Editing an antibody Fv against a phosphatidylinositol transfer protein domain

The target is a phosphatidylinositol transfer protein N-terminal domain-containing protein from Bilateria: MVLVKEYRICMPLTVEEYKIGQLYMIARHSLEQSDDGEGVEVIENKECFDPEHGKGQYTEKRIHLSRIYEEMLKTRIIDHVDIAFEEPAEKHYKKEEDPKFFKSRITGRGPLVEGWRQTDSPMMCSYKLVEASFEVWGLQTRVEDFIQKCIRDVLLLGHRQAFAWIDEWHGMSIDDVRMYEKDKQMEANDKMRQSLPPALETDKTQESN

The starting Fv, with its heavy (H:) and light (L:) chains each numbered sequentially: VH: QVQLQQSGADLVRPGASVKLSCTASGFGFDDYYLHWVKQRPEQGLEWIGRIDLEDDDTKYAPKFQDKATLTADTSSNTAYLQLSSLTSEDTAVYYCGRGKYLSSWGQGTTLTVSS VL: DIVMTQSQKLMSTSVGDRVSITCKASQIISPLVAWYQQKPGQSPKPLIYLASTRFTGVPDRFTGSGSGTDFTLTINNVQSDDLADYFCLQAYDQIWTFGAGTKLELK

The two are predicted to dock like this:
């Protein structure tokens, strides 16, 4: 048994803007891939429509087979994330990133007031289907709940930041954000090289015959 | 790796108008903004304005609001800076640049306004 | 309009030195600042955007820093090829403004 949640995250963006803003936010974090032998998978990312929240983008990562995908849709727990009226952990909170106070200079969007998901324009919703599984008897539910909570916290924080940083990325073409990704990756690589001893940088497997 | 090719140097009389061009070549004309920048001899850079190549929306610095007109022709991947009522103050090199943070610049067009 | 002030118009340095060029905005604009290098007869070359991110191909001896209203371009181990004019740009507003520039020359 696994815990499947679908996070529904409205954003005061167009779908096209969201594609750029999400890539920008991920690149700015320099998010590291984790070793996920027991981890979380995002199955699919696509456009969709919700009568309550309008046009959106559905994100899902496919695990193995399409039959697994259909079972996940039947068993998912829907979780609505409000980027404005839910707050990240105190250690990650920044007033300048808070949608209740932030106003974009370039787009004029924000601050997000109560009811913003019904009244603000543009509006889209991101749908992220996430599976958490842990294969240790007796701890599965607690660990799966913890994993989903961690993912929810990351999603909340990241989407707040994607909106709060809109003036940095609004007007980027796809080429602009791909260049930014490359530039941030090169920056991270440079920091790693500076922290490594020179011998490790050139170390190769040596074989004695 | 879009390259920006600007029109050649021009010598014009005061009171005339001129239209400078900036043509994108190479991989795609896919940026939403093209910017224009003025530089008088041995002076700094002045931002003139930008045009959104998708819908021709323009923004101008207040100094250039009545001097400059930005247009574009997407069929030829060319943007234009028109300068009117030329005076000696308009003698400068004019650059086009593209991208949200001006990642690419044209080679510049020298405009000389002289009697 | 947002004013970008580069208080040092001319700075003298020697090869191998560390140089810091400053730019002050008339209001909080971080991190929407870029830096450009220009040599005589050439177009400006992009160095830094978003206050601290290097453009592709820019050597890592160029670093950008700062926040709020105060921004700095630092050149470590200055080389003769680095002798040029340096301009900051604010991209925060819909109306962009450059600093007046700082010329870096040999002592």

All structures and effects here are model predictions, and none has been tested in the lab.

The first mutant is L:Q94E, in CDR-L3. All told, it is predicted to bind the target far more weakly than the baseline, which for now is the starting Fv. L:Gln94 hydrogen bonds to the backbone of target Ile106, and with glutamate the complex cannot be modelled reliably. Glutamate has a similar shape but no amide donor, so it may be unable to make that bond.

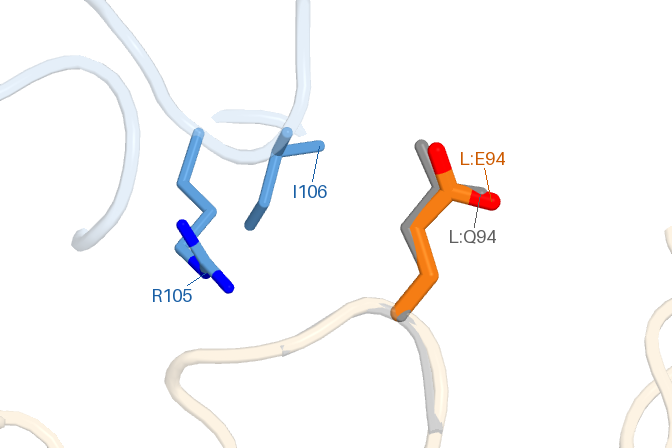
L:Q94E on the baseline pose beside target Arg105 and Ile106, with the old side chain gray, the new one orange and target residues blue. The close-ups each come from a single predicted structure, whose polar contacts are dashed; only those that persist from model to model count as bonds in the text.

The next mutant combines L:A91M with L:Q94E. We'd expect its binding to be far weaker than the baseline's. L:Ala91, also in CDR-L3, only grazes target Ile106, and the mutant has no dependable binding mode. The longer methionine does not rescue the glutamate, but its own effect is not isolated.

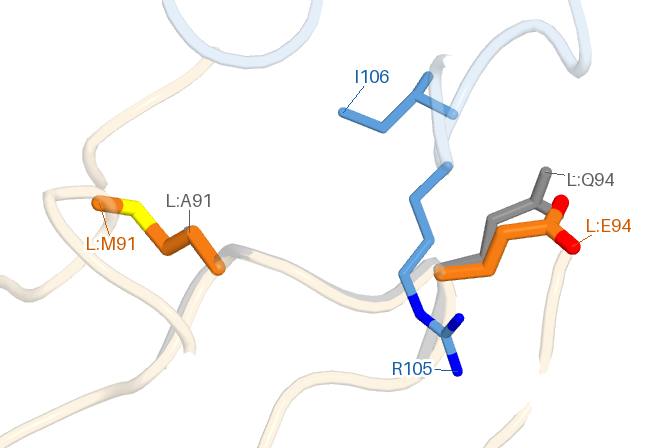
L:A91M and L:Q94E on the baseline pose, with target Arg105 and Ile106.

With L:Y92D, in the same loop, predicted binding worsens sharply. L:Tyr92 lies against target Arg105. Aspartate could in principle pair with that arginine, yet no convincing complex forms, which suggests that the ring's broad surface is worth more here than an opposite charge.

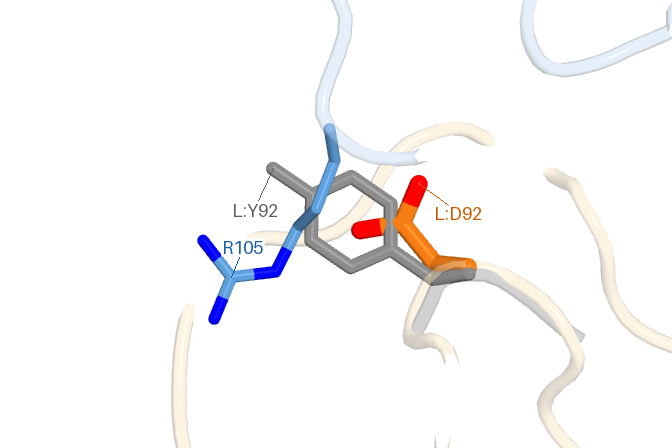
L:Y92D on the baseline pose, with target Arg105.

For L:L32F, in CDR-L1, the computed effect on binding is strongly unfavorable. L:Leu32 rests against target Asp167 and Glu168, whereas the mutant cannot be placed with confidence. The larger, stiffer ring may be hard to accommodate in the interface as it stands.

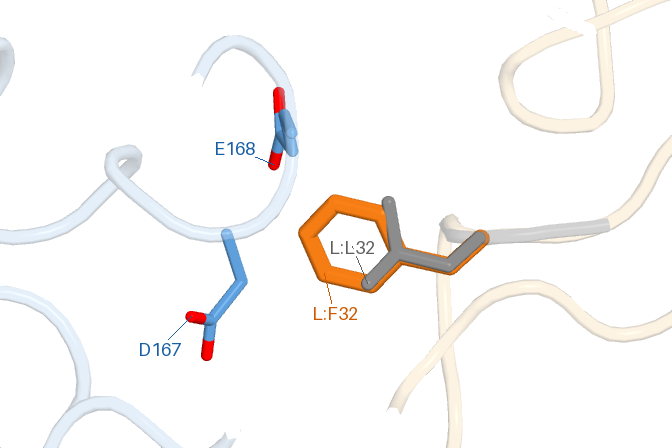
L:L32F on the baseline pose, with target Asp167 and Glu168.

With L:F55H, in CDR-L2, the target is predicted to be held more tightly. L:Phe55 sits against target Met179, while histidine only brushes Met179 and Asp183. A smaller, polar ring may suit the neighboring acid, though such light contacts do not clearly explain the gain. This mutant becomes the baseline.

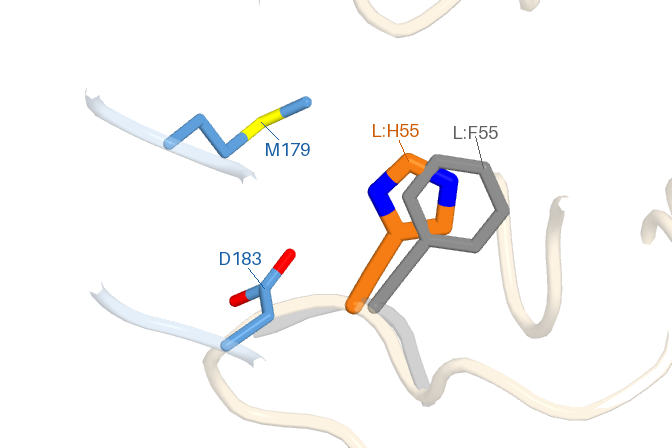
L:F55H with target Met179 and Asp183.

The Fv with H:Y32P, in CDR-H1, is expected to bind far less avidly than the baseline. H:Tyr32 contacts target Ser173 and hydrogen bonds to Asp175. Proline keeps no lasting contact, and the Fv docks differently. Besides removing the ring and hydroxyl, it probably constrains the loop backbone.

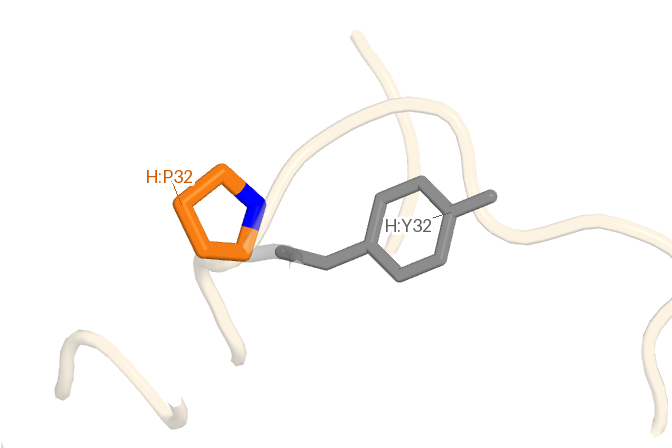
H:Y32P with the old binder laid onto the new pose, and no target residue near enough to draw.

H:D31E in CDR-H1 comes together with H:R98V in CDR-H3. Overall, this mutant is predicted to bind far more weakly. H:Asp31 only skims target Ser173, while H:Arg98 forms a salt bridge with target Asp176. No reliable complex emerges after the change. Loss of the bridge is a plausible cause, but the pair does not separate the two edits.

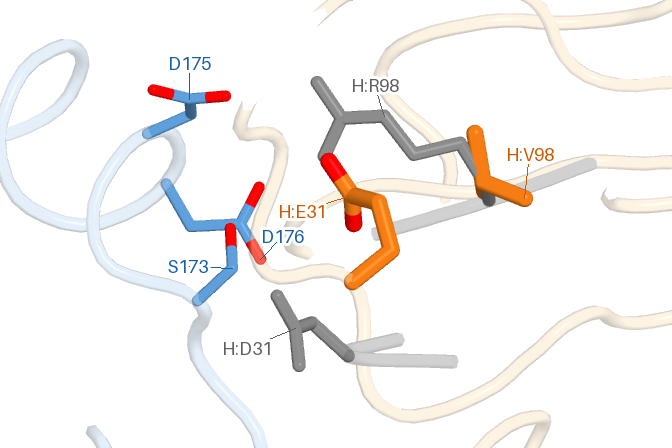
H:D31E and H:R98V on the baseline pose, with target Ser173, Asp175 and Asp176.

For H:Y33P, in CDR-H1, we'd expect much weaker binding than the baseline's. H:Tyr33 lies over target Gly171, where the absence of a side chain lets a ring approach the backbone. The mutant's placement is uncertain, perhaps because proline both removes that cover and distorts the loop.

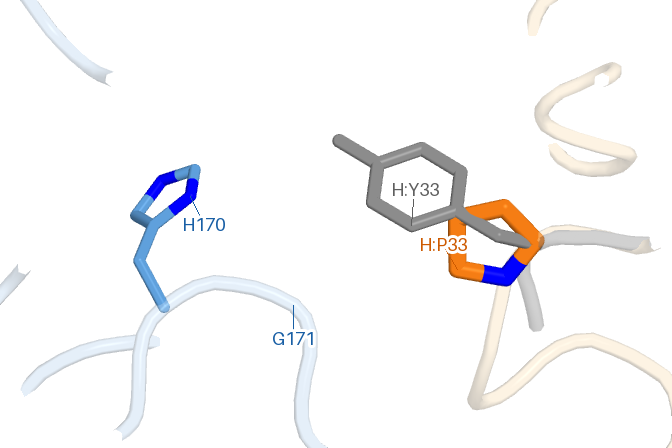
H:Y33P on the baseline pose, with target His170 and Gly171.

Predicted binding with H:Y32R improves. The tyrosine's contacts with target Ser173 and Asp175 give way to a salt bridge with Glu17 and contact with His170. A long, positive side chain plausibly suits this acidic surface. Elsewhere, L:Thr53 meets target Asp183, while H:Tyr101 leaves Met172, H:Ser103 leaves Met179 and L:Tyr49 loses its hydrogen bond to Asp183. H:Asp30 and H:Asp31 now lie near the like charges of target Asp175 and Asp176, respectively. The edit joins L:F55H in the baseline.

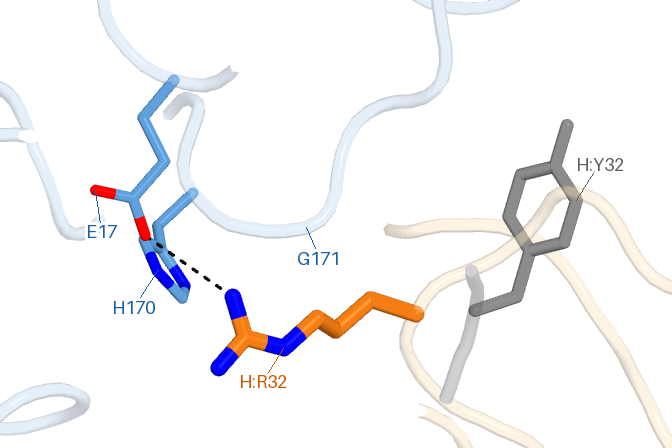
H:Y32R with the old binder laid onto the new pose, showing target Glu17, His170 and Gly171.

H:F29D in CDR-H1 is paired with the reversion L:H55F, and the predicted effect on binding is strongly unfavorable. H:Phe29 has no stable contact with the target, and L:His55 by now rests on target Met179. The mutant yields no trustworthy complex. A phenylalanine at this position usually points inward and supports the loop, so a charge there may disturb its shape.

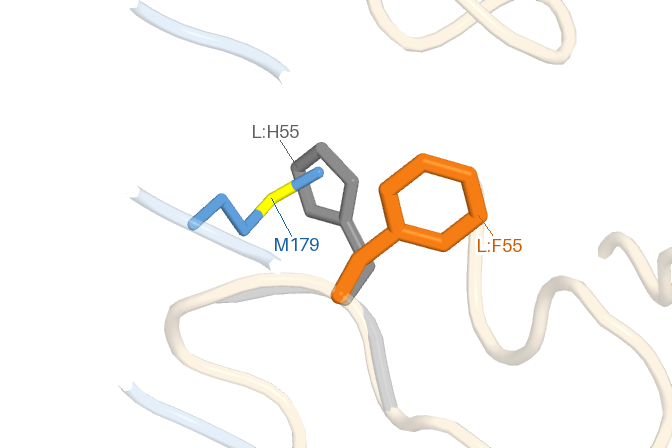
L:H55F on the baseline pose, with target Met179.

When H:D31I accompanies L:H55F instead, the target is predicted to be held more tightly. H:Ile31 makes no lasting contact, but it removes a negative charge near target Asp176, and the H:Arg98 bridge to that residue returns. L:Phe55 gives up the histidine's contact with target Met179 and just reaches Asp183. H:Asp30 no longer crowds target Asp175, H:Lys100 gains contact with Glu168, and L:Thr53 leaves Asp183. H:Arg32 trades its bridge to target Glu17 for contact with Ser173, so that bridge appears dispensable. Relief of repulsion is a likely reason for the gain, though neither edit is tested alone on this baseline. Both are carried forward, and the result points to H:F29D as the likelier problem in the previous mutant.

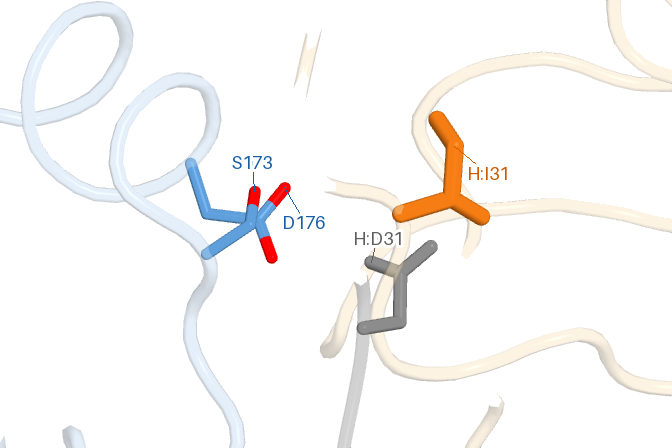
H:D31I with target Ser173 and Asp176.

The Fv with L:D93I, in CDR-L3, is expected to bind about as avidly as the baseline. L:Asp93 pairs with target Arg105 in the starting Fv but has no persistent contact in this one. Isoleucine just brushes Arg105, and H:Lys100 gains contact with target Trp169. There seems to be little left to lose at this position, and the edit is not kept.

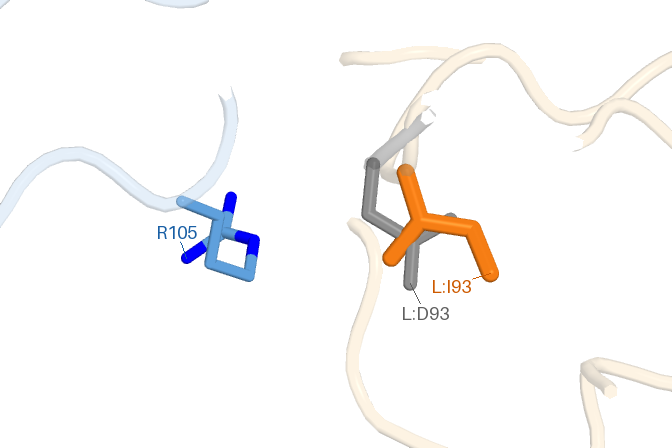
L:D93I with target Arg105.

The framework edit L:Y49G comes with L:Y92F in CDR-L3. All told, the mutant is predicted to bind far more weakly. L:Tyr49 lies against target Tyr180 and Asp183 and hydrogen bonds to the latter, and glycine loses all of this. L:Phe92 still touches target Arg105, but without the backbone hydrogen bond. The Fv shifts: H:Arg32 leaves target Gly171 and Ser173 for Glu17, H:Tyr33 meets His170, and Asp176 exchanges its bridge with H:Arg98 for a hydrogen bond with H:Ser103. Removing the L:Tyr49 ring is the more drastic change, but either edit could contribute.

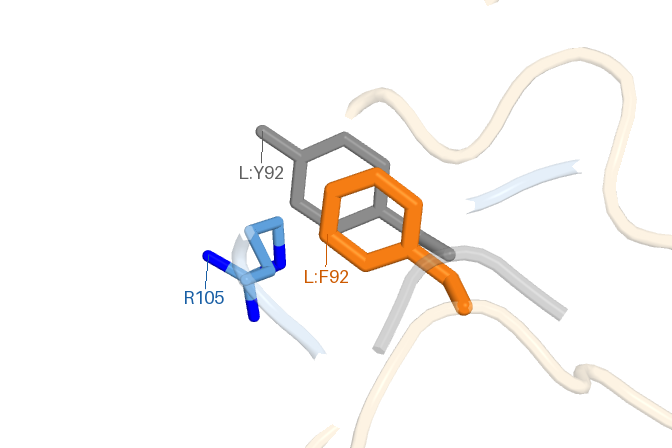
L:Y92F with target Arg105.

L:L32F is tried again on the current baseline, and we'd expect binding roughly on par with it. Leucine here contacts only target Glu168, while phenylalanine also reaches Asp167. H:Arg98 gains a hydrogen bond to target Ser173, but H:Lys100 loses Glu168 and L:Arg54 loses its bridge to Asp190. These changes may cancel, and the edit is not kept. Its cost evidently depends on the rest of the Fv.

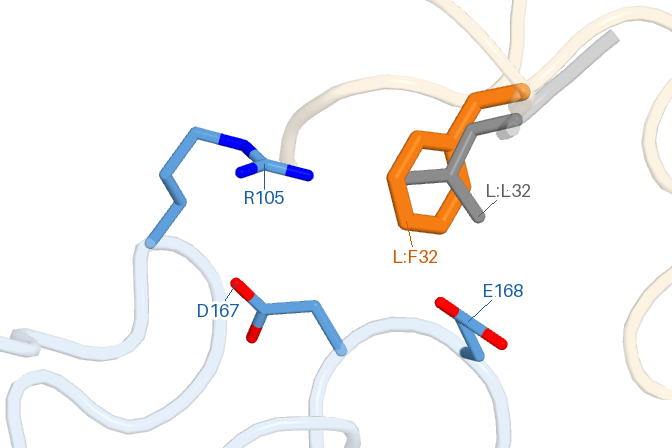
L:L32F with target Arg105, Asp167 and Glu168.

With H:R32P in CDR-H1 and H:G99N in CDR-H3, predicted binding worsens greatly. H:Arg32 lies along target Gly171 and Ser173, and H:Gly99 lightly touches Asp176. The mutant has no credible docked structure. Proline at H:32 is also costly in place of tyrosine, so it may suffice to explain this, and the asparagine's share is unknown.

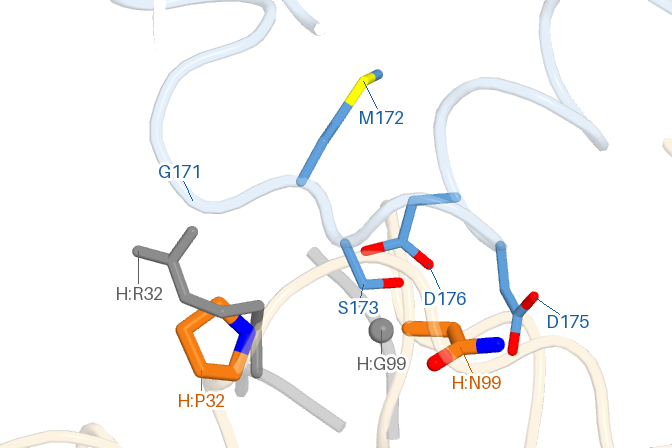
H:R32P and H:G99N on the baseline pose, with target Gly171, Met172, Ser173, Asp175 and Asp176.

For H:R98T, in CDR-H3, the computed effect on binding is strongly unfavorable. The arginine bridges to target Asp176, and with threonine no reliable complex is found. Threonine is short and uncharged, like the valine tried earlier, and this single edit supports the idea that the position needs reach and positive charge.

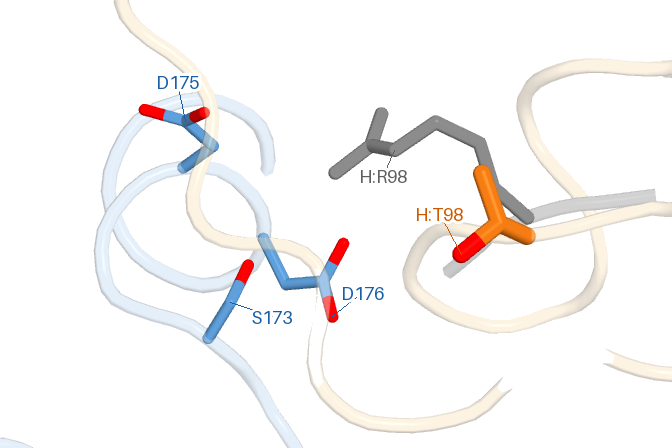
H:R98T on the baseline pose, with target Ser173, Asp175 and Asp176.

The best design overall carries H:D31I and H:Y32R, with L:55 back at its original phenylalanine, and is predicted to bind far better than the starting Fv. Its sequence: VH: QVQLQQSGADLVRPGASVKLSCTASGFGFDIRYLHWVKQRPEQGLEWIGRIDLEDDDTKYAPKFQDKATLTADTSSNTAYLQLSSLTSEDTAVYYCGRGKYLSSWGQGTTLTVSS VL: DIVMTQSQKLMSTSVGDRVSITCKASQIISPLVAWYQQKPGQSPKPLIYLASTRFTGVPDRFTGSGSGTDFTLTINNVQSDDLADYFCLQAYDQIWTFGAGTKLELK

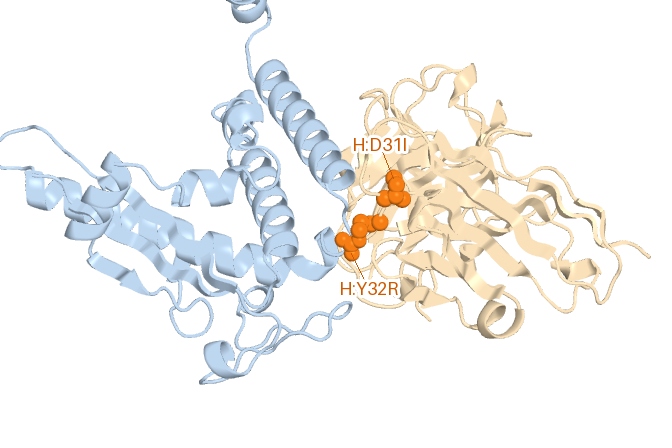
The whole final complex, with the target pale blue, the binder pale orange and side chains that differ from the start as orange spheres.

The predictions favor a binder that meets the target's acidic surface with positive charge from the heavy chain: H:Arg98 against Asp176, H:Arg32 along Gly171 and Ser173, and an uncharged residue at H:31. H:Lys100 and H:Tyr101 hydrogen bond to the target backbone at Asp167, Glu168 and His170, although no mutant tests them. The models also favor tyrosine at H:33 over target Gly171, at L:92 against Arg105 and probably at L:49 against Tyr180 and Asp183, along with the amide of L:Gln94 at the Ile106 backbone.

They disfavor proline at H:32 or H:33, short neutral residues at H:98, and acids at L:92, L:94 and probably H:29. There is more latitude at L:93, while the preferred side chain at L:32, and possibly L:55, depends on the other edits present.